User: The target is a DUF192 domain-containing protein from Chloroflexota: MPSLQIQNLTQPLAQPLNAKYCDTFLCQFRGLMFRRDLATDEGLLLVQKRENRTESAIHMLFMLIDLTVVWIDASYHIVDVKLAQRWHLAYAPQSPAKYVLELPVDRFSEFKIGDQLQFNETNLD
The starting minibinder is: QNLFEEAKEKFEEMMDLVEEYLEDPDKDKDPIAEQIEEYAKSDNEYLRLFGKLLKFALRRFMPGVFEFEEEEEEEEEED

Computed backbone of the complex, before any changes:
Amino acid sequence: MPSLQIQNLTQPLAQPLNAKYCDTFLCQFRGLMFRRDLATDEGLLLVQKRENRTESAIHMLFMLIDLTVVWIDASYHIVDVKLAQRWHLAYAPQSPAKYVLELPVDRFSEFKIGDQLQFNETNLD
Amino acid sequence: QNLFEEAKEKFEEMMDLVEEYLEDPDKDKDPIAEQIEEYAKSDNEYLRLFGKLLKFALRRFMPGVFEFEEEEEEEEEED
Repeated sequence: MPSLQIQNLTQPLAQPLNAKYCDTFLCQFRGLMFRRDLATDEGLLLVQKRENRTESAIHMLFMLIDLTVVWIDASYHIVDVKLAQRWHLAYAPQSPAKYVLELPVDRFSEFKIGDQLQFNETNLD
Repeated sequence: QNLFEEAKEKFEEMMDLVEEYLEDPDKDKDPIAEQIEEYAKSDNEYLRLFGKLLKFALRRFMPGVFEFEEEEEEEEEED
């Protein structure tokens, strides 16, 4: 799975963030199920076919950890940010999103509605 | 915990089978669909939930790829 470096152009991230690019059915179905931990610089980026509110909803079934969930539109602006509890049936954003970024709960304060993000292909260091 | 770990092992096994099918369309998918149906009826509550979730997801996001038994008892009304 390719990884992307995520930057927040509105406010600097406290630490680097590298998210796996997740655009296939199997990747999105598996998600982070059964993970017992998530590194502080680790994330999962769910990439949808189009900007949509209900299609960008997520479930937390079979999750062993809670997550920070960031919904991002096709123009790379954050449209919603939530703390998602493990085993909760569903979370949906307040506005249409094309990307869903799943992160450790410790990263919650680094993302605000309206922030602009940048996704960079990971190269050498 | 034993039930959860058992379900996790079968979850990973099934996900590998589905992946193998998606990489090789000549592979017979009927045993996969039958096993998912069996999971959805399991006495193991975690495996039962996994089977139902996977069946729902495959029918919704990959329609026509796997053939499942029709649901005949899902007609109870919400308020």
Where do they meet?

Expert: Binder helices 1 and 3 cover a largely hydrophobic target patch that includes Phe25, Leu26, Phe29, Met33, Phe34, Phe62 and Trp87, alongside Arg30 and Arg36. Every structure and binding effect here comes from computation, not experiment.

User: Is the variant with tyrosine in place of Leu58 and leucine in place of Phe61 predicted to bind better?

Expert: No, predicted far worse. Both original helix 3 residues rest on target Phe25. The variant has no reliable pose, so the cause is unclear.

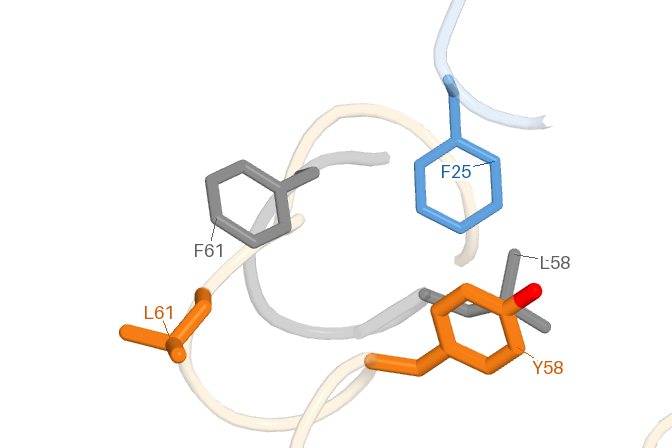
Tyrosine for Leu58 and leucine for Phe61 near target Phe25, overlaid on the parent pose, with old side chains gray, new ones orange and target residues blue. Dashes in these pictures mark polar contacts in a single prediction; a bond that most other predictions lack is treated as absent in the text.

User: True or false: tyrosine in place of Glu19 and methionine in place of Leu58 would favor binding.

Expert: False; predicted binding is far worse. Glu19 normally touches target Leu26, and Leu58 target Phe25, but this variant cannot be placed confidently. Both variants so far replace Leu58, though neither isolates it.

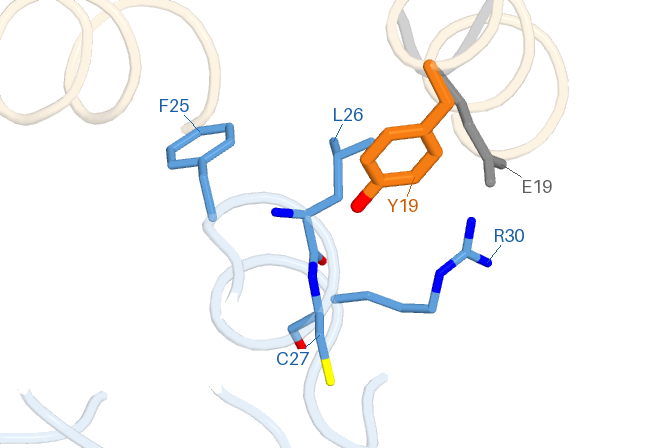
Tyrosine for Glu19, overlaid on the parent pose near target Phe25, Leu26 and Arg30.

User: I'm worried isoleucine in place of Phe4 and tryptophan in place of Leu54 might wreck binding. Should I be?

Expert: No, predicted binding is about the same. Ile4 keeps target Phe34 and trades Leu64 for Trp87, while Trp54 adds target Leu26 to Phe25 and Phe29. Gains and losses may cancel, and the starting design remains the parent sequence.

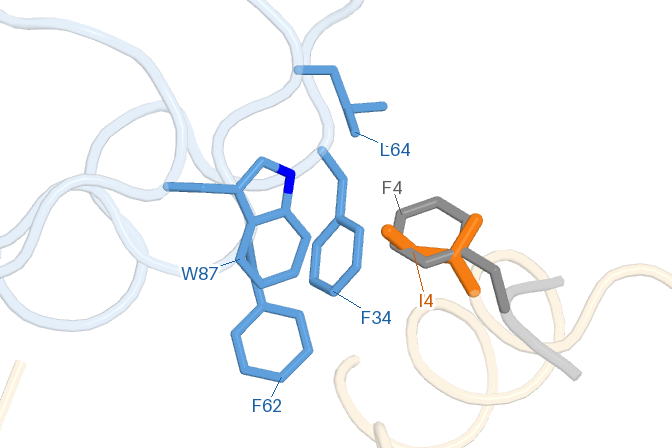
Isoleucine for Phe4, with target Phe34, Leu64 and Trp87.

User: Do leucine in place of Glu19 and phenylalanine in place of Leu22 make a better predicted binder?

Expert: No, a far worse one. Both helix 1 positions originally meet target Leu26. Extra bulk might crowd it, but there is no dependable pose to confirm that.

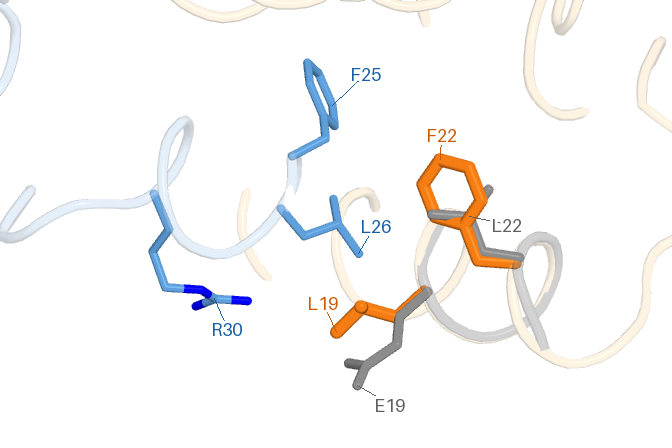
Leucine for Glu19 and phenylalanine for Leu22, overlaid on the parent pose near target Leu26.

User: True or false: leucine in place of Phe50 would favor binding.

Expert: True; the predicted gain is large. This helix 3 position keeps target Phe62 and releases Phe29. Binder Phe11 now reaches target Phe29, binder Tyr46 reaches target Phe62, and binder Glu12 forms a salt bridge with target Arg30. The smaller, branched side chain may let both helices settle better. This becomes the parent sequence.

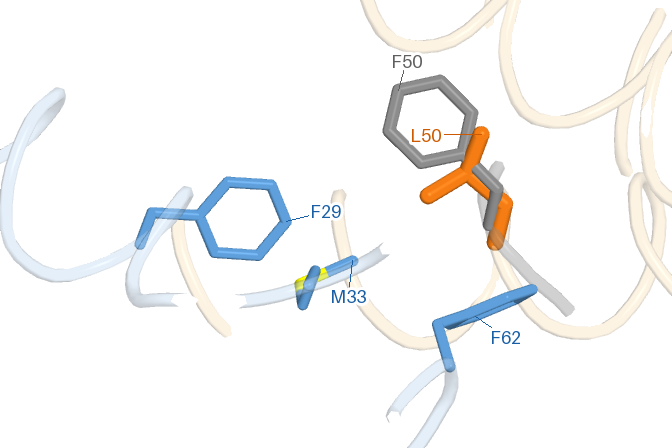
Leucine for Phe50, with target Phe29, Met33 and Phe62.

User: Should I worry about valine in place of Tyr46 and phenylalanine in place of Leu53?

Expert: Yes, binding is predicted to worsen greatly. Val46 loses target Trp87. Phe53 gains target Met33, but binder Phe11, Leu22 and Leu49 lose contacts. Lost aromatic packing at 46 or crowding at 53 could be responsible.

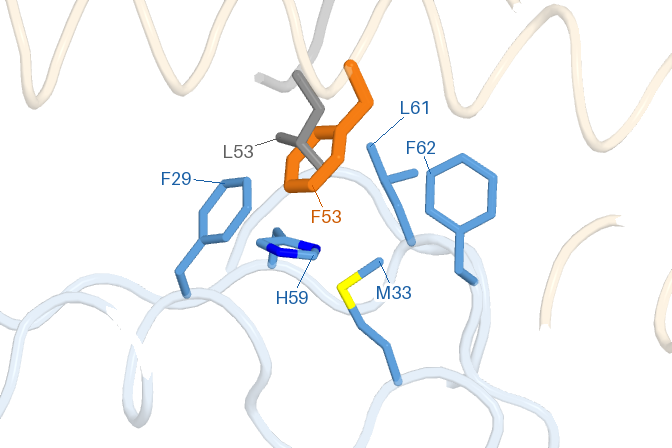
Phenylalanine for Leu53, with target Phe29, Met33, His59 and Phe62.

User: Is the variant with methionine in place of Phe11 and glutamate in place of Leu50 predicted to bind better?

Expert: No, predicted far worse, with no trustworthy pose. In the parent sequence, Phe11 spans target Phe29, Arg30, Met33 and Phe34, and Leu50 meets target Phe62. Burying a charge there is probably costly, though either substitution could contribute.

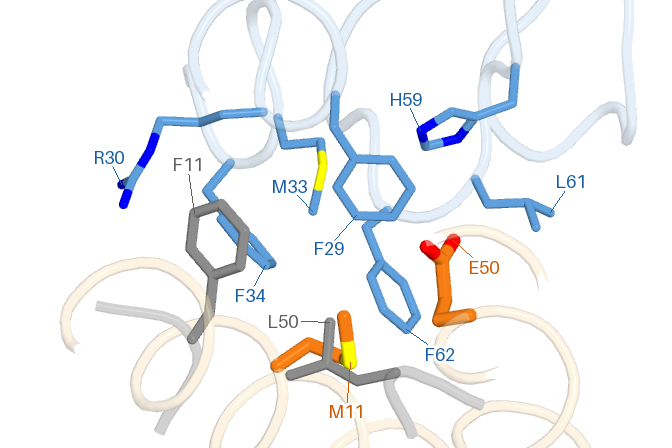
Methionine for Phe11 and glutamate for Leu50, with target Phe29, Met33, Phe34 and Phe62.

User: True or false: methionine in place of Leu50 would favor binding.

Expert: False; it is predicted to weaken binding. Met50 keeps target Phe62 and adds Phe34, so the contacts don't explain the loss. Leucine's compact shape may fit better than a longer, flexible chain.

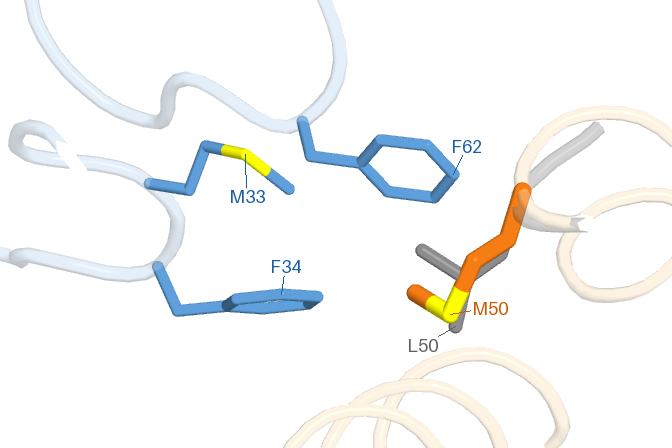
Methionine for Leu50, with target Met33, Phe34 and Phe62.

User: Might alanine in place of Glu78 wreck binding?

Expert: No, it is expected to leave binding alone. Neither side chain at this tail position makes steady contact with the target.

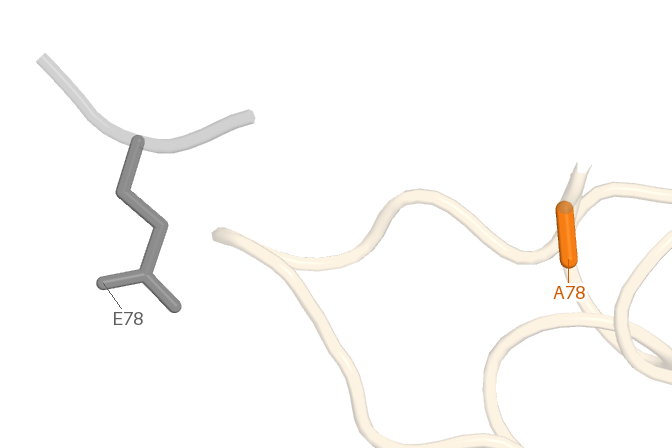
Alanine for Glu78, with the old binder overlaid on the new pose and no target residue nearby.

User: Do leucine in place of Val18 and aspartate in place of Glu67 improve predicted binding?

Expert: Yes, predicted better. Helix 1 position 18 still touches target Leu26, while loop position 67 has no lasting contact either way. The longer leucine may fit more snugly, but neither substitution is tested alone. Both enter the parent sequence.

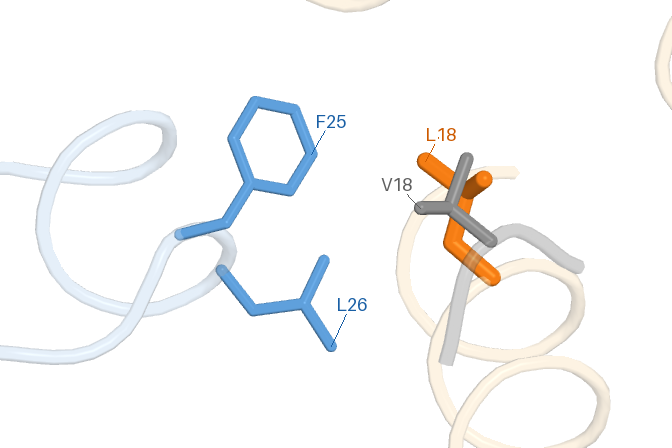
Leucine for Val18, with target Phe25 and Leu26.

User: True or false: valine in place of Leu22 and glycine in place of Phe61 would favor binding.

Expert: False; predicted binding is essentially unaffected. Val22 still meets target Leu26. Gly61 only grazes target Phe25, but binder Met62 now contacts that ring, perhaps compensating.

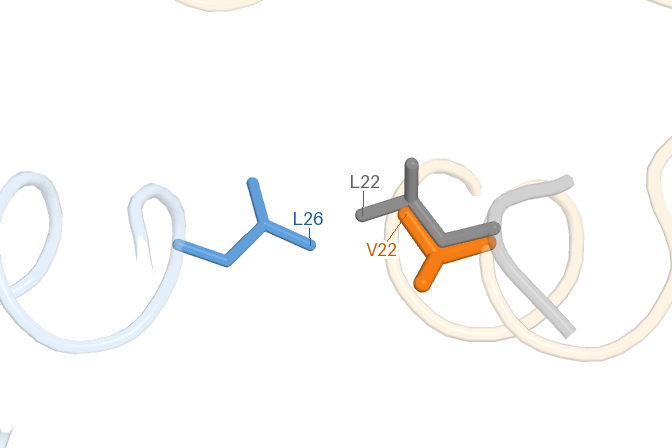
Valine for Leu22, with target Leu26.

User: Should glycine in place of both Pro31 and Phe61 worry me?

Expert: No, modelled binding hardly changes. Position 31, in helix 2, has no steady target contact before or after. Binder Met62 again picks up target Phe25, suggesting the ring at 61 is dispensable.

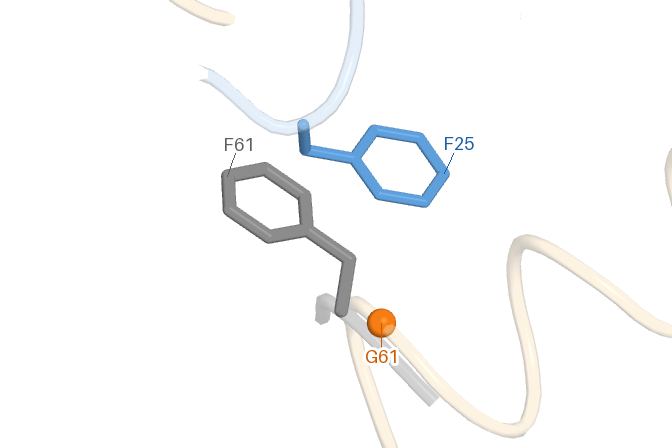
Glycine for Phe61, with target Phe25.

User: Is the variant with arginine in place of Ala7 predicted to bind better?

Expert: No, predicted far worse. Ala7, in helix 1, just brushes target Phe34. There may be no room for a long, charged side chain, although the variant's pose is too uncertain to tell.

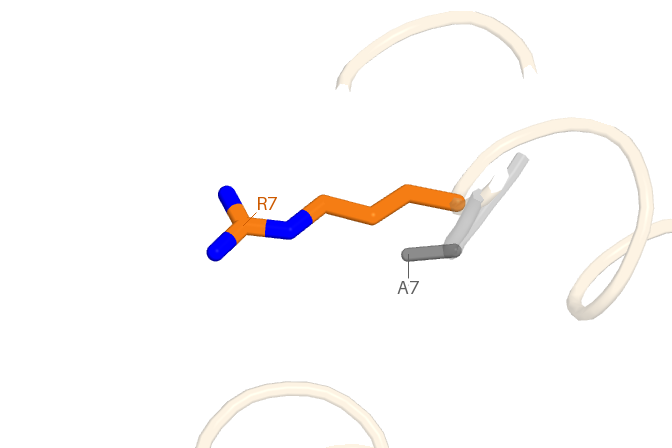
Arginine for Ala7, with no target residue close enough to draw.

User: True or false: asparagine in place of Lys8 and alanine in place of Leu22 would favor binding.

Expert: False; predicted binding is worse. Asn8 retains target Phe34, but Ala22 scarcely reaches target Leu26. Since valine was tolerated at 22, alanine may be too small, though Asn8 could also contribute.

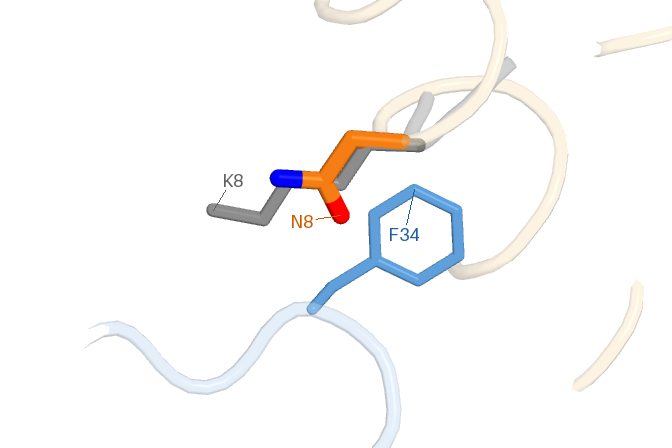
Asparagine for Lys8, with target Phe34.

User: I'm worried about aspartate in place of Glu5. Should I be?

Expert: No, predicted binding holds steady. The shorter side chain loses helix 1's salt bridge to target Arg36, suggesting that this pairing adds little.

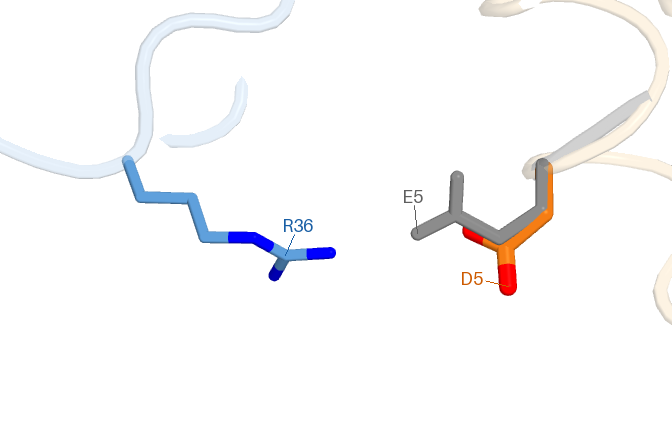
Aspartate for Glu5, with target Arg36.

User: Do glutamine in place of Glu5 and glutamate in place of Asp79 improve predicted binding?

Expert: No, predicted comparable. Neutral Gln5 also gives up the bridge to target Arg36, and the binder's terminal residue has no stable contact in either form.

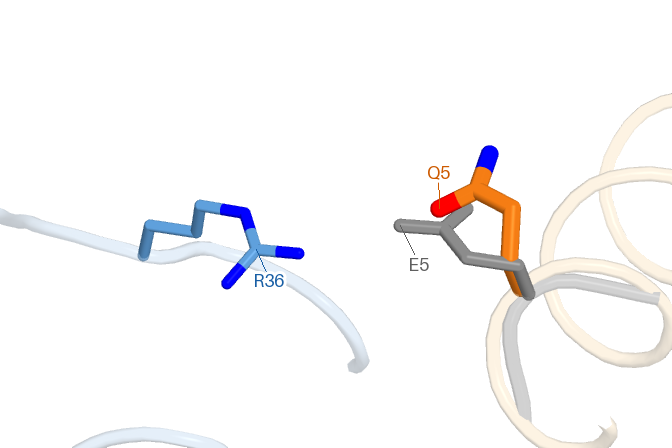
Glutamine for Glu5, with target Arg36.

User: True or false: methionine in place of Phe11 and aspartate in place of Glu12 would favor binding.

Expert: False; computed binding is about the same. Met11 preserves the contacts with target Phe29, Arg30, Met33 and Phe34, and Asp12 keeps the bridge to target Arg30. This points toward Glu50 as the problem in the earlier Met11 variant.

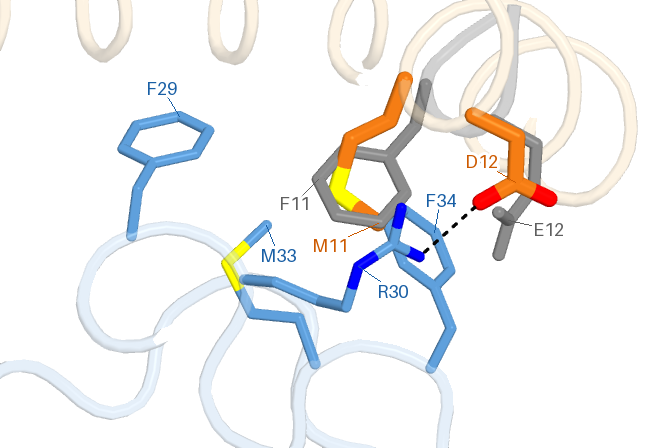
Methionine for Phe11 and aspartate for Glu12, with target Phe29, Arg30, Met33 and Phe34.

User: Could leucine in place of Phe4 wreck binding?

Expert: No, binding is expected to stay similar. Leu4 loses target Leu64 but still covers Phe34 and Trp87, which apparently suffices.

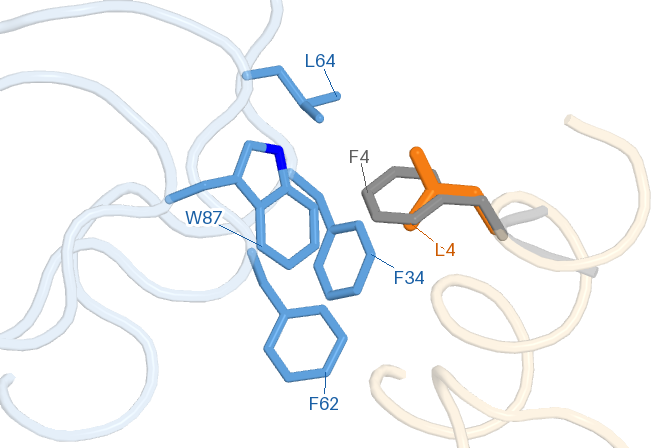
Leucine for Phe4, with target Phe34, Leu64 and Trp87.

User: Which design is best overall?

Expert: The one with leucine in place of both Phe50 and Val18, and aspartate in place of Glu67. It has a confidently modelled interface and is predicted to bind far better than the start: QNLFEEAKEKFEEMMDLLEEYLEDPDKDKDPIAEQIEEYAKSDNEYLRLLGKLLKFALRRFMPGVFDFEEEEEEEEEED

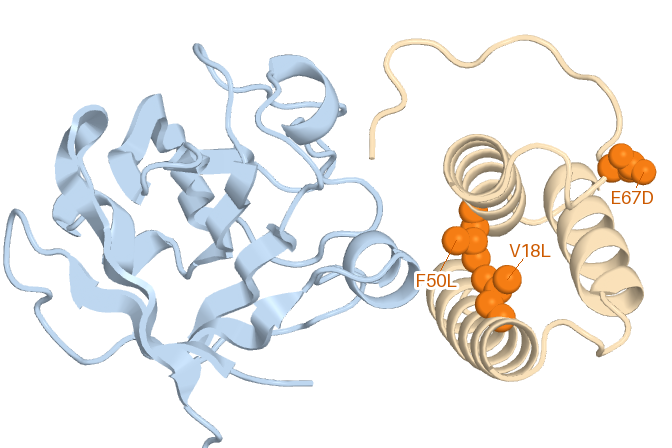
The final complex, with the target pale blue, the binder pale orange and the substituted Leu18, Leu50 and Asp67 as orange spheres.

User: What does this target want from a binder?

Expert: The predictions favor two helices with closely fitted hydrophobic side chains. On helix 3, position 50 prefers leucine over phenylalanine or methionine against target Phe62. Binder Tyr46, Leu53 and Leu58 cover target Trp87, Phe29 and Phe25 respectively and seem worth keeping, though they change only in paired substitutions.

On helix 1, the predictions favor leucine at 18 and leucine or valine at 22, both against target Leu26. Position 11 accepts phenylalanine or methionine, and position 4 several sizable hydrophobic residues. An acidic residue at 12 pairs with target Arg30, whereas binder Glu5's salt bridge and Phe61's ring appear optional.

They argue against arginine at binder position 7 and, less certainly, a charge at 50, alanine at 22, or aromatic bulk at 22 or 53.